# Exploring the interface of a minibinder against a DUF2505 protein

The target was a DUF2505 domain-containing protein from Gammaproteobacteria: MKVDRYQDYPLPAQQLLAVLTDRHFFEARHVMSGVTDFHFDAFGEQADGFLIRILRDVKITSDKVPAFAKRFLGSNNTLVQEFLWTERNVLPYRARYRFSLGSVPVEVRGDVTITERNGQAQQHLLIQVHSTVPLIGKKLAAMVGERVEDALNSDYRATLRYLREKALIPSS

The starting design was a 71-residue minibinder: MFTIEELEEIYKNADKDIHQVLEFIDYLGNGGKGKDFMTEEEFKKQYKELMEDFEKEVEKELKKVKEREKQ

In silico complex, binder last:
């Protein structure tokens, strides 16, 4: 399953990159989302680029889950979101993206590219979703991909809100 | 190609695998804000439909095994 999105920002690409590599931005975005139990496992220069790794402790407790299935809930409690910026000096800027939850049999990986036209940034998100579940993995990956699209749209709106609140783009 | 033994193992794991993926979907569905994207009824419906689709695929693979064994 492939998710392919272009998101425009009315500010220069270098300013967008500065925001997307700023610890405070990620903290603010988590607050906007009501997320309280996250931490940075990595935030800074590594041998292969600028690494941002965010961990969230997820309590998968749901009254919706039948009693016989509740035994699986404790094994999937760490959400990992990772960006590795491999090019930050020359346009286009580039990062690798990874997203996972515990031992859930789904891989979410992607490529992030930032370009600029007429002084305005464009972010290209190319995300691939794969499931290792036999026989129905394609269907499962497609369902996850739809939710990944929803999450990308939500992140885009949250980023625009942050940029407006910081007066980096016009209020509208 | 699957053997019968492989299909049995795949079938035994399906309940866990489908539930785990649905939990992940439920978590992602609120823009990554957490669980409760699906109501209990919606979750049960999605599980039932996925399990039915999975069982249909198992039947197709079992037919292939039976065809090979007619040699």
């Amino acid at each position: 399953m492939k998710v392919d999105r272009y998101q425009d920002y009315p500010l220069p690409a270098q300013q967008l990159l500065a925001v997307l590599t700023d610890r405070h931005f990620f903290e603010a975005r988590h607050v906007m989302s009501g997320v309280t139990d996250f931490h940075f496992d990595a935030f800074g220069e590594q041998a292969d680029g600028f690494l941002i790794r965010i961990l969230r402790d997820v309590k998968i407790t749901s009254d919706k889950v039948p009693a016989f299935a509740k035994r699986f809930l404790g094994s999937n409690n760490t959400l990992v979101q990772e960006f590795l910026w491999t090019e930050r000096n020359v346009l286009p800027y580039r990062a690798r993206y990874r997203f996972s939850l515990g031992s859930v049999p789904v891989e979410v990986r992607g490529d992030v590219t930032i370009t600029e036209r007429n002084g305005q940034a464009q972010q290209h998100l190319l995300i691939q979703v794969h499931s290792t579940v036999p026989l129905i993995g394609k269907k499962l990956a497609a369902m996850v991909g739809e939710r990944v699209e929803d999450a990308l749209n939500s992140d885009y709106r949250a980023t625009l809100r942050y940029l407006r609140e910081k007066a980096l783009i016009p209020s509208s | 190609m699957f053997t019968i033994e492989e299909l049995e193992e795949i079938y035994k794991n399906a309940d866990k695998d489908i539930h785990q993926v649905l939990e992940f979907i439920d978590y992602l569905g609120n823009g990554g804000k957490g669980k409760d994207f699906m109501t209990e009824e919606e979750f049960k419906k999605q599980y039932k439909e996925l399990m039915e689709d999975f069982e249909k695929e198992v039947e197709k693979e079992l037919k292939k095994v039976k065809e090979r064994e007619k040699q």

Every structure here, and every gain, loss or tie in binding, was computed rather than measured.

The binder had two helices joined by a loop. On its first helix, Val21, Phe24, Ile25, Tyr27 and Leu28 lay against a largely hydrophobic target surface that included Val58, Leu79, Phe99, Val106 and Val144. On its second, Leu50, Phe54 and Glu57 covered the target's stretch from Leu135 to Met143. Salt bridges joined the binder to target Lys64, Arg71 and Lys139. This design was the first running best.

## Variant 1

Looking at binder Ile10 to Val, Leu28 to Glu, Phe43 to Gln and Leu50 to Lys, the predicted binding verdict was strongly unfavorable. No reliable pose emerged, and the changes were dropped. Leu28 had rested against target Phe99 and Arg147, and Leu50 against target Lys139, Leu140 and Met143. Placing charges beside those hydrophobic groups was plausibly costly, though no change was isolated.

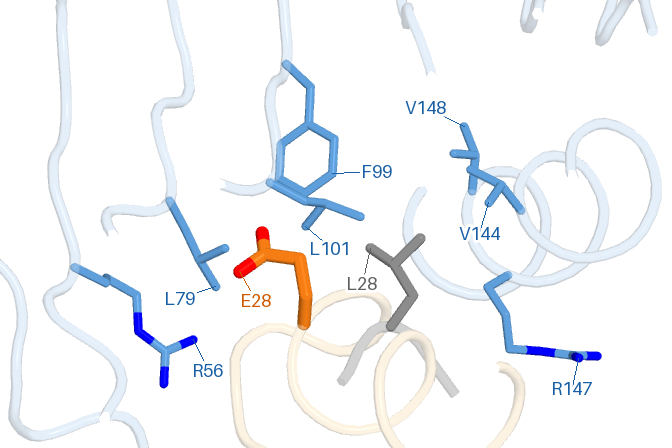
Binder Leu28 to Glu near target Phe99, Val144 and Arg147, with the old side chain gray, the new one orange and target residues blue. Only one of the repeated predictions is pictured each time, with dashes for its possible hydrogen bonds; the discussion ignores those that don't recur across predictions.

## Variant 2

For the variant with binder Gly31 to Glu and Phe54 to His, predicted affinity improved. Gly31 had made no lasting contact, whereas Glu31 formed a salt bridge with target Arg56. His54 stayed against target Ile136 but gave up Leu135. Elsewhere, binder Gln20 gained a hydrogen bond to target Ser103, while binder Asp26 lost its bridge to target Lys64. The new charge pair was a plausible source of the gain, but its share could not be separated. Both changes were carried forward.

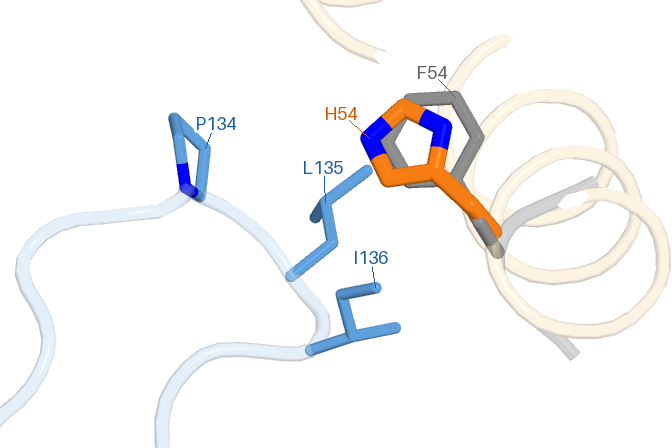
Binder Phe54 to His beside target Pro134, Leu135 and Ile136.

## Variant 3

Against the running best, the variant with binder Asp15 to Pro, Phe24 to Leu, Tyr27 to Phe and Glu40 to Gln won on predicted affinity. Pro15 leaned on target Phe72, replacing a salt bridge with target Arg71. Leu24 reached the same target residues as the larger ring: Phe99, Leu101, Val104, Val106 and Val144. Phe27, lacking the hydroxyl, lost the hydrogen bond to target Arg56 but met target Leu79 as well as Val58. Gln40 left target Pro66 for Lys64 and a hydrogen bond to the target's Asp63 backbone.

A better nonpolar fit and an amide able to donate a hydrogen bond may both have helped. All four changes entered the running best.

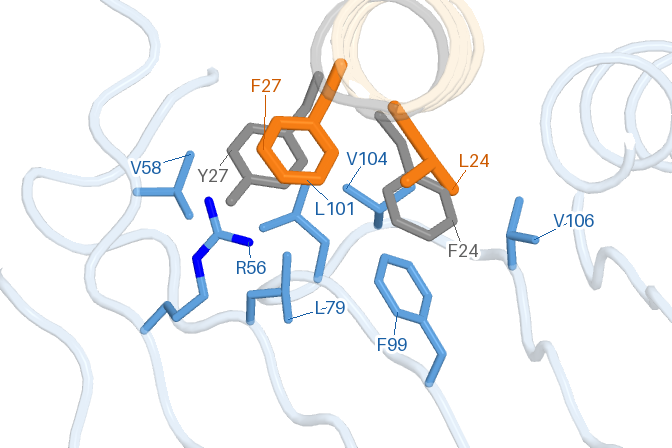
Binder Phe24 to Leu and Tyr27 to Phe among target Arg56, Val58, Leu79, Phe99 and Leu101.

## Variant 4

The variant with binder His19 to Val and Lys33 to Ser seemed, as modelled, to bind about as strongly as the running best. Val19 kept target Ala69 and added Phe72 and Leu73, while the shorter Ser33 lost target Asp150. The effects may have cancelled, or both may have been small. Neither change was kept.

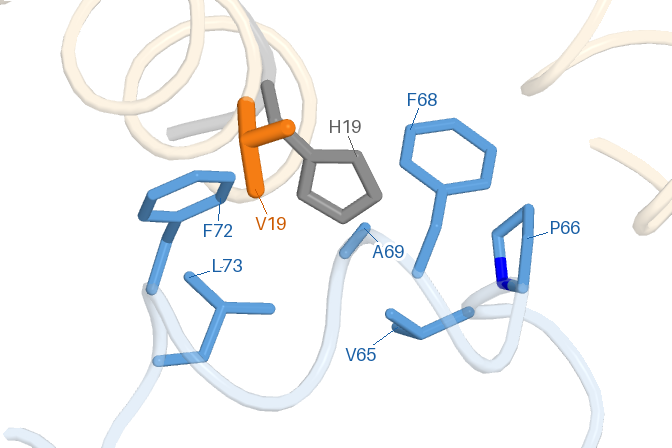
Binder His19 to Val near target Ala69, Phe72 and Leu73.

## Variant 5

The call for binder Glu23 to Gly and Met38 to Lys was that predicted binding stayed flat. Gly23 only grazed target Ile60, where glutamate had rested, and Lys38 lost the backbone hydrogen bond to target Lys64. Neither contact appeared essential, although new contacts from binder His19 to target Phe68 and Phe72 may have compensated. The running best stood.

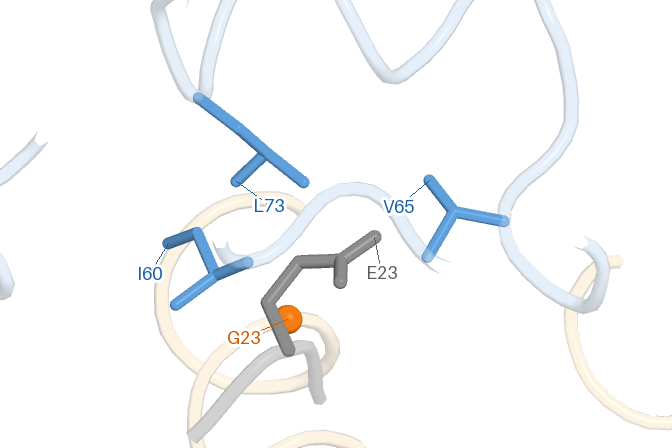
Binder Glu23 to Gly near target Ile60, Val65 and Leu73.

## Variant 6

With binder Asp17 to Gln and Gly32 to Glu, affinity was expected to stay put. Gln17 preserved the contacts with target Pro105 and Val133. Where glycine had only skimmed the target, Glu32 met its Asp150, hydrogen-bonded to its Ser154 and paired with its Arg157, while binder Lys33 lost target Asp150. These polar bonds may only have repaid the cost of shedding water. The changes were left out.

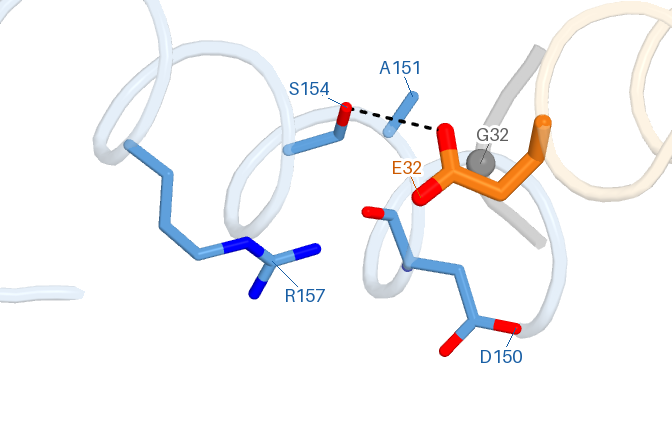
Binder Gly32 to Glu beside target Asp150, Ser154 and Arg157.

## Variant 7

Looking at binder Glu23 to Tyr, Asp36 to Pro, Phe37 to Tyr and His54 to Phe, the computed binding verdict was neutral. Tyr23 extended beyond target Ile60 to Val58, Leu73 and Leu101. Pro36 settled against target Lys64, Tyr37 added a hydrogen bond to target Arg147, and Phe54 recovered target Leu135. The added contacts brought no net benefit, and the tie hinted that histidine was not essential at binder position 54. Nothing was carried forward.

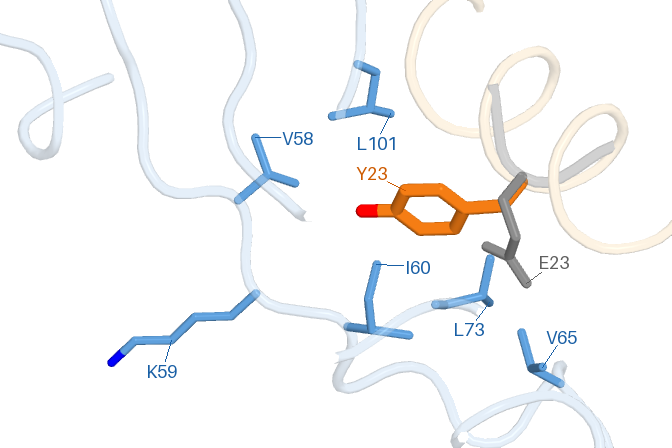
Binder Glu23 to Tyr among target Val58, Ile60, Leu73 and Leu101.

## Variant 8

Against the running best, the variant with binder Ile10 to His and Leu28 to Tyr lost on predicted affinity. His10 held target Pro134 but lost Leu135. Tyr28 kept target Phe99 and Arg147 and added Val144, Val148 and Ala151, yet the bridge from binder Glu31 to target Arg56 disappeared. The bulkier ring may have shifted the helix, though His10 could also have been responsible. Both changes were discarded.

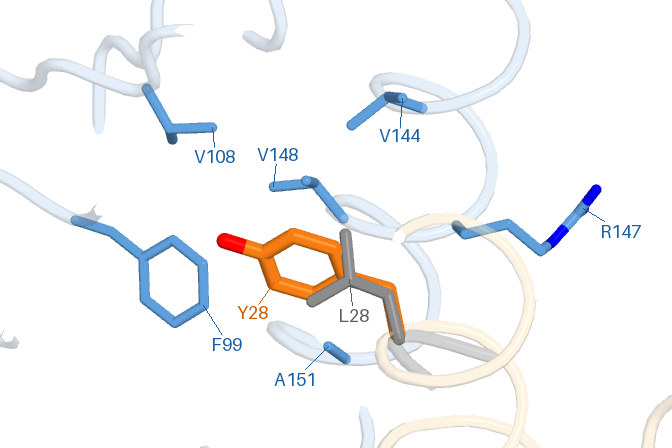
Binder Leu28 to Tyr among target Phe99, Val144, Arg147, Val148 and Ala151.

## Variant 9

For the variant with binder Ile25 to Val, Asp26 to Leu, Phe27 to Trp and Leu28 to Met, predicted affinity declined sharply. It could not be placed with confidence and was set aside. Ile25 had contacted target Met143, Val144 and Arg147, and Asp26 had paired with target Lys64. Phe27 and Leu28 had covered target Val58, Leu79 and Phe99. Every replacement was hydrophobic, suggesting that this surface also demanded the proper shape.

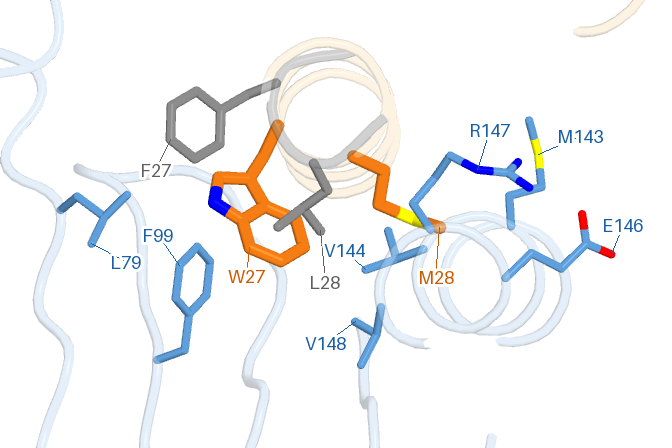
Binder Phe27 to Trp and Leu28 to Met, laid onto the earlier design's pose, with target Leu79, Phe99, Val144 and Arg147.

## Variant 10

The variant with binder His19 to Thr and Asp36 to Pro appeared in the prediction to bind about as tightly as the running best. Position 19 traded target Ala69 for Phe72, and Pro36, like the aspartate, only brushed target Lys64. Both binder positions again looked tolerant, and the running best was unchanged.

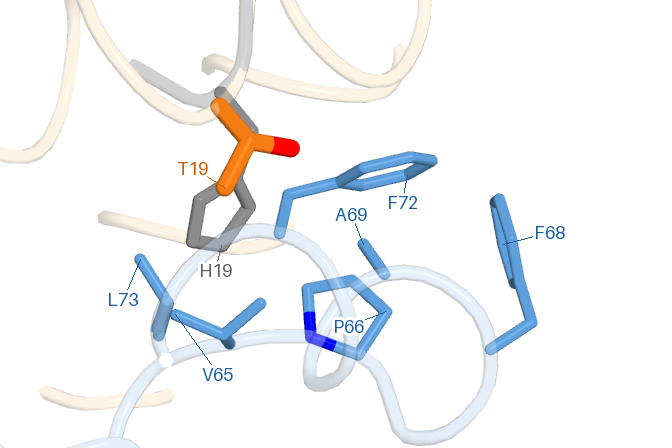
Binder His19 to Thr near target Phe68, Ala69 and Phe72.

## Variant 11

The call for binder Pro15 to Ile, Leu28 to Glu, Phe37 to Asp and Val58 to Leu was that computed binding was far down. The binder adopted a different pose. Ile15 lay on target Lys64 and Val65 instead of Phe72, and binder Leu58 had left target Leu135. Glu28 and Asp37 made no stable contact, although both predecessors had touched target Arg147. That arginine may have served as a packing surface more than as a charge partner. The variant was dropped.

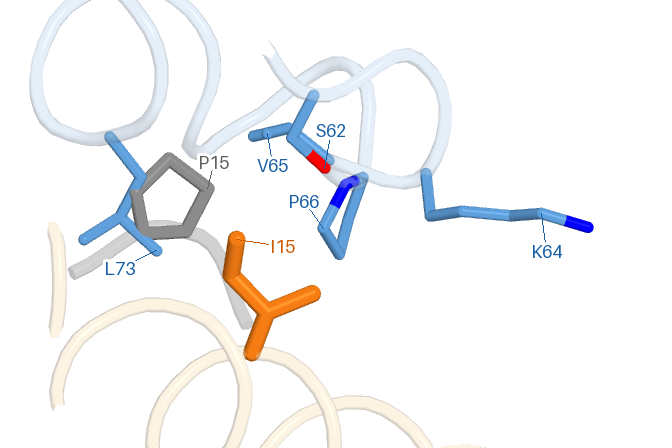
Binder Pro15 to Ile near target Lys64, Val65 and Pro66, with the old binder laid onto the new pose.

## Variant 12

With binder Pro15 to Ala and Met38 to Ala, affinity was predicted to decrease. Ala15 still touched target Phe72, and Ala38 retained the backbone hydrogen bond to target Lys64, so the contacts did not explain the loss. Proline's rigidity or a long side chain at position 38 may have supported the binder's shape. Neither change was retained.

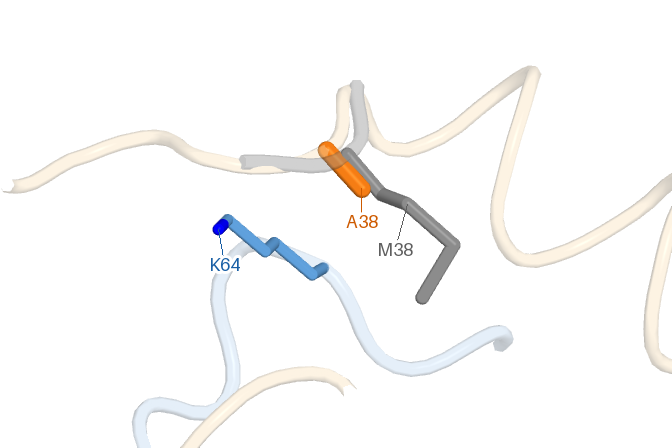
Binder Met38 to Ala beside target Lys64.

## Variant 13

Looking at binder Asp26 to Asn and Gln40 to Ser, the verdict on predicted binding was neutral. The uncharged Asn26 lost the salt bridge to target Lys64. Ser40 stayed against that lysine but no longer bonded to the target's Asp63 backbone. These polar links to the target loop therefore seemed dispensable. The running best remained.

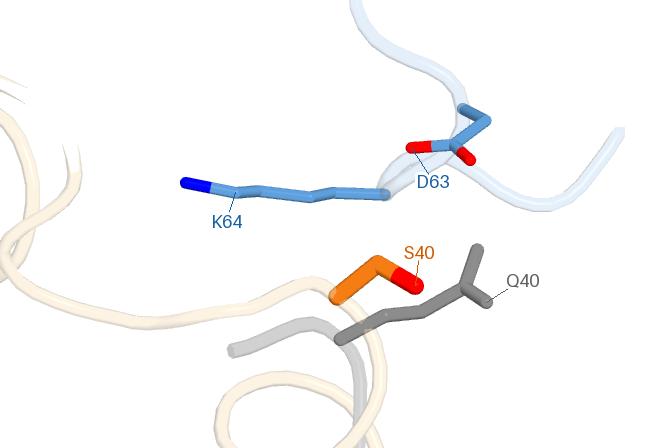
Binder Gln40 to Ser beside target Asp63 and Lys64.

## Variant 14

For the variant with binder Asp26 to Asn and Phe43 to Leu, modelled affinity held steady. Target Lys64 lost both its salt bridge and its backbone hydrogen bond with binder Met38. Leu43 rested on target Pro66, whereas phenylalanine had scarcely reached the target. This again suggested that bonds to Lys64 contributed little. The changes were not adopted.

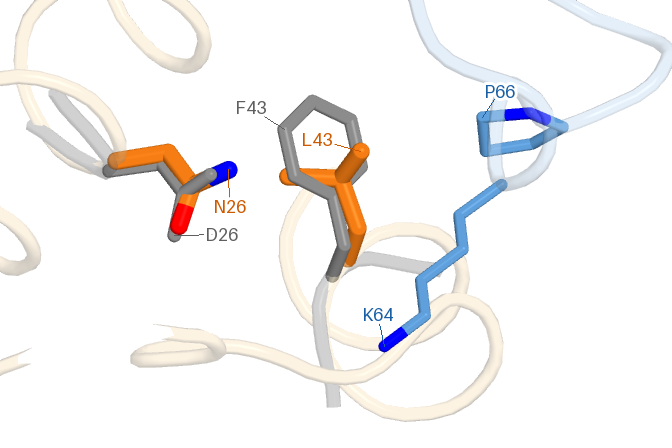
Binder Phe43 to Leu and Asp26 to Asn near target Lys64 and Pro66.

## Variant 15

Against the running best, the variant with binder Glu23 to Arg, Asp26 to Glu, Leu28 to Asn and Asp53 to Asn lost heavily on predicted affinity. It had no dependable pose and was discarded. Binder positions 23 and 26 had tolerated other changes, so likelier causes were a polar Asn28 facing target Phe99 and removal of the charge that had paired Asp53 with target Lys139.

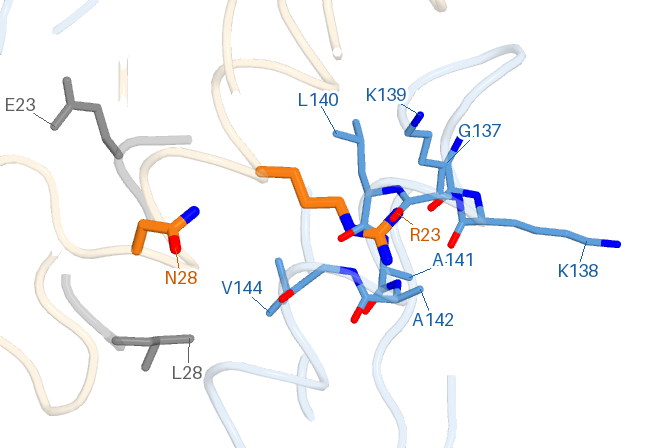
Binder Glu23 to Arg and Leu28 to Asn, laid onto the earlier design's pose, with target Lys139, Leu140, Met143 and Val144.

## Variant 16

The variant with binder Pro15 to Ala, Glu23 to Asp, Leu28 to Ala and Glu57 to Ser seemed, by computation, to bind less strongly than the running best. Ala15, Asp23 and Ser57 kept target Phe72, Ile60 and Leu135, respectively. Ala28 still met target Arg147 but no longer reached Phe99, perhaps leaving a gap. Pro15 to Ala had also featured in variant 12 and may have contributed. The running best was kept.

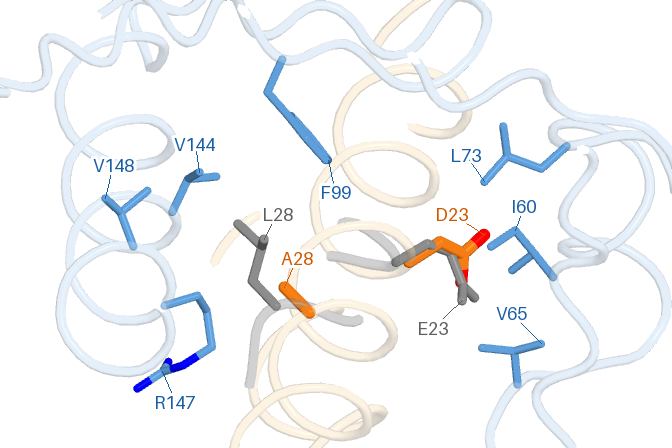
Binder Leu28 to Ala and Glu23 to Asp with target Ile60, Leu73, Phe99 and Arg147.

## Variant 17

The call for binder Gln20 to Lys, Glu23 to Asp, Leu24 to Asn and Leu50 to Asn was that predicted binding fell steeply. No trustworthy pose was found, and the changes were rejected. Gln20 had hydrogen-bonded to target Ser103, Leu24 had filled the patch around target Phe99 and Val106, and Leu50 had covered target Leu140 and Met143. Asparagine's polar amide probably suited both hydrophobic sites poorly, though the individual effects were unresolved.

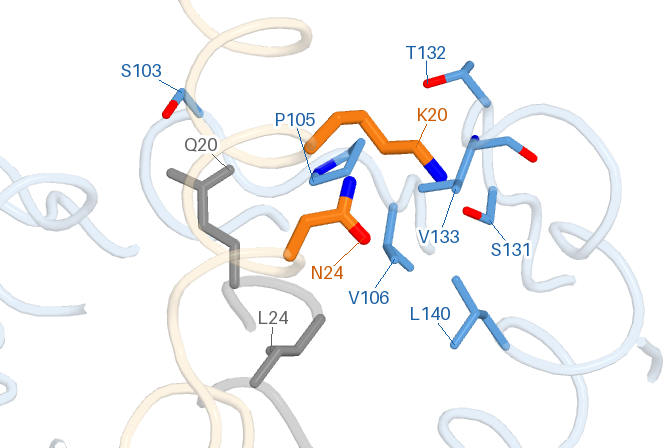
Binder Leu24 to Asn and Gln20 to Lys, laid onto the earlier design's pose, with target Ser103, Pro105, Val106 and Leu140.

## The best design and what the target favored

Variant 3 was the best design overall: MFTIEELEEIYKNAPKDIHQVLELIDFLGNEGKGKDFMTQEEFKKQYKELMEDHEKEVEKELKKVKEREKQ

It was predicted to bind better than the start and carried Asp15 to Pro, Phe24 to Leu, Tyr27 to Phe, Gly31 to Glu, Glu40 to Gln and Phe54 to His.

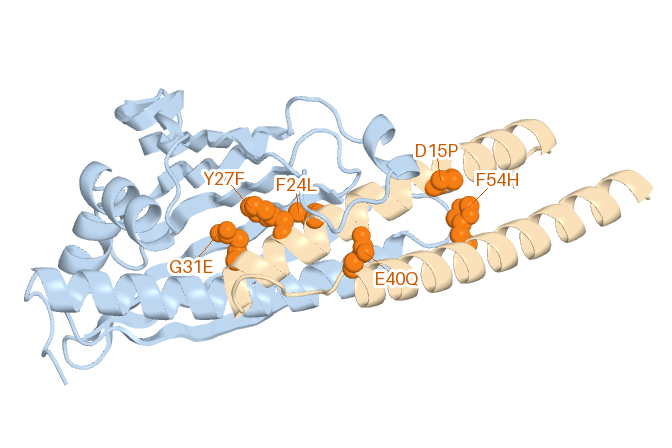
The whole final complex, with the target pale blue, the binder pale orange and side chains that differ from the start as orange spheres.

The predictions favored a closely fitted hydrophobic face on the binder's first helix. Leu24 and Leu28 lay around target Phe99, Phe27 on target Val58 and Leu79, and Val21 and Ile25 along the target helix bearing Leu140 and Val144, supported by Leu50 from the binder's second helix. Around that face, the favored design paired binder Glu31 with target Arg56 and binder Asp53 with target Lys139, and set binder Pro15 against target Phe72. Binder positions 19, 23 and 36 accepted other side chains, and extra contacts there brought no predicted gain.

The predictions disfavored polar or charged residues at binder positions 24, 28 and 50, reshaping of the stretch from 25 to 28, and replacement of Pro15, although these changes always came with others. The most consistent preference was for leucine at binder position 28: every variant that replaced it, whether with Glu, Asn, Ala, Met or Tyr, was predicted to bind more weakly.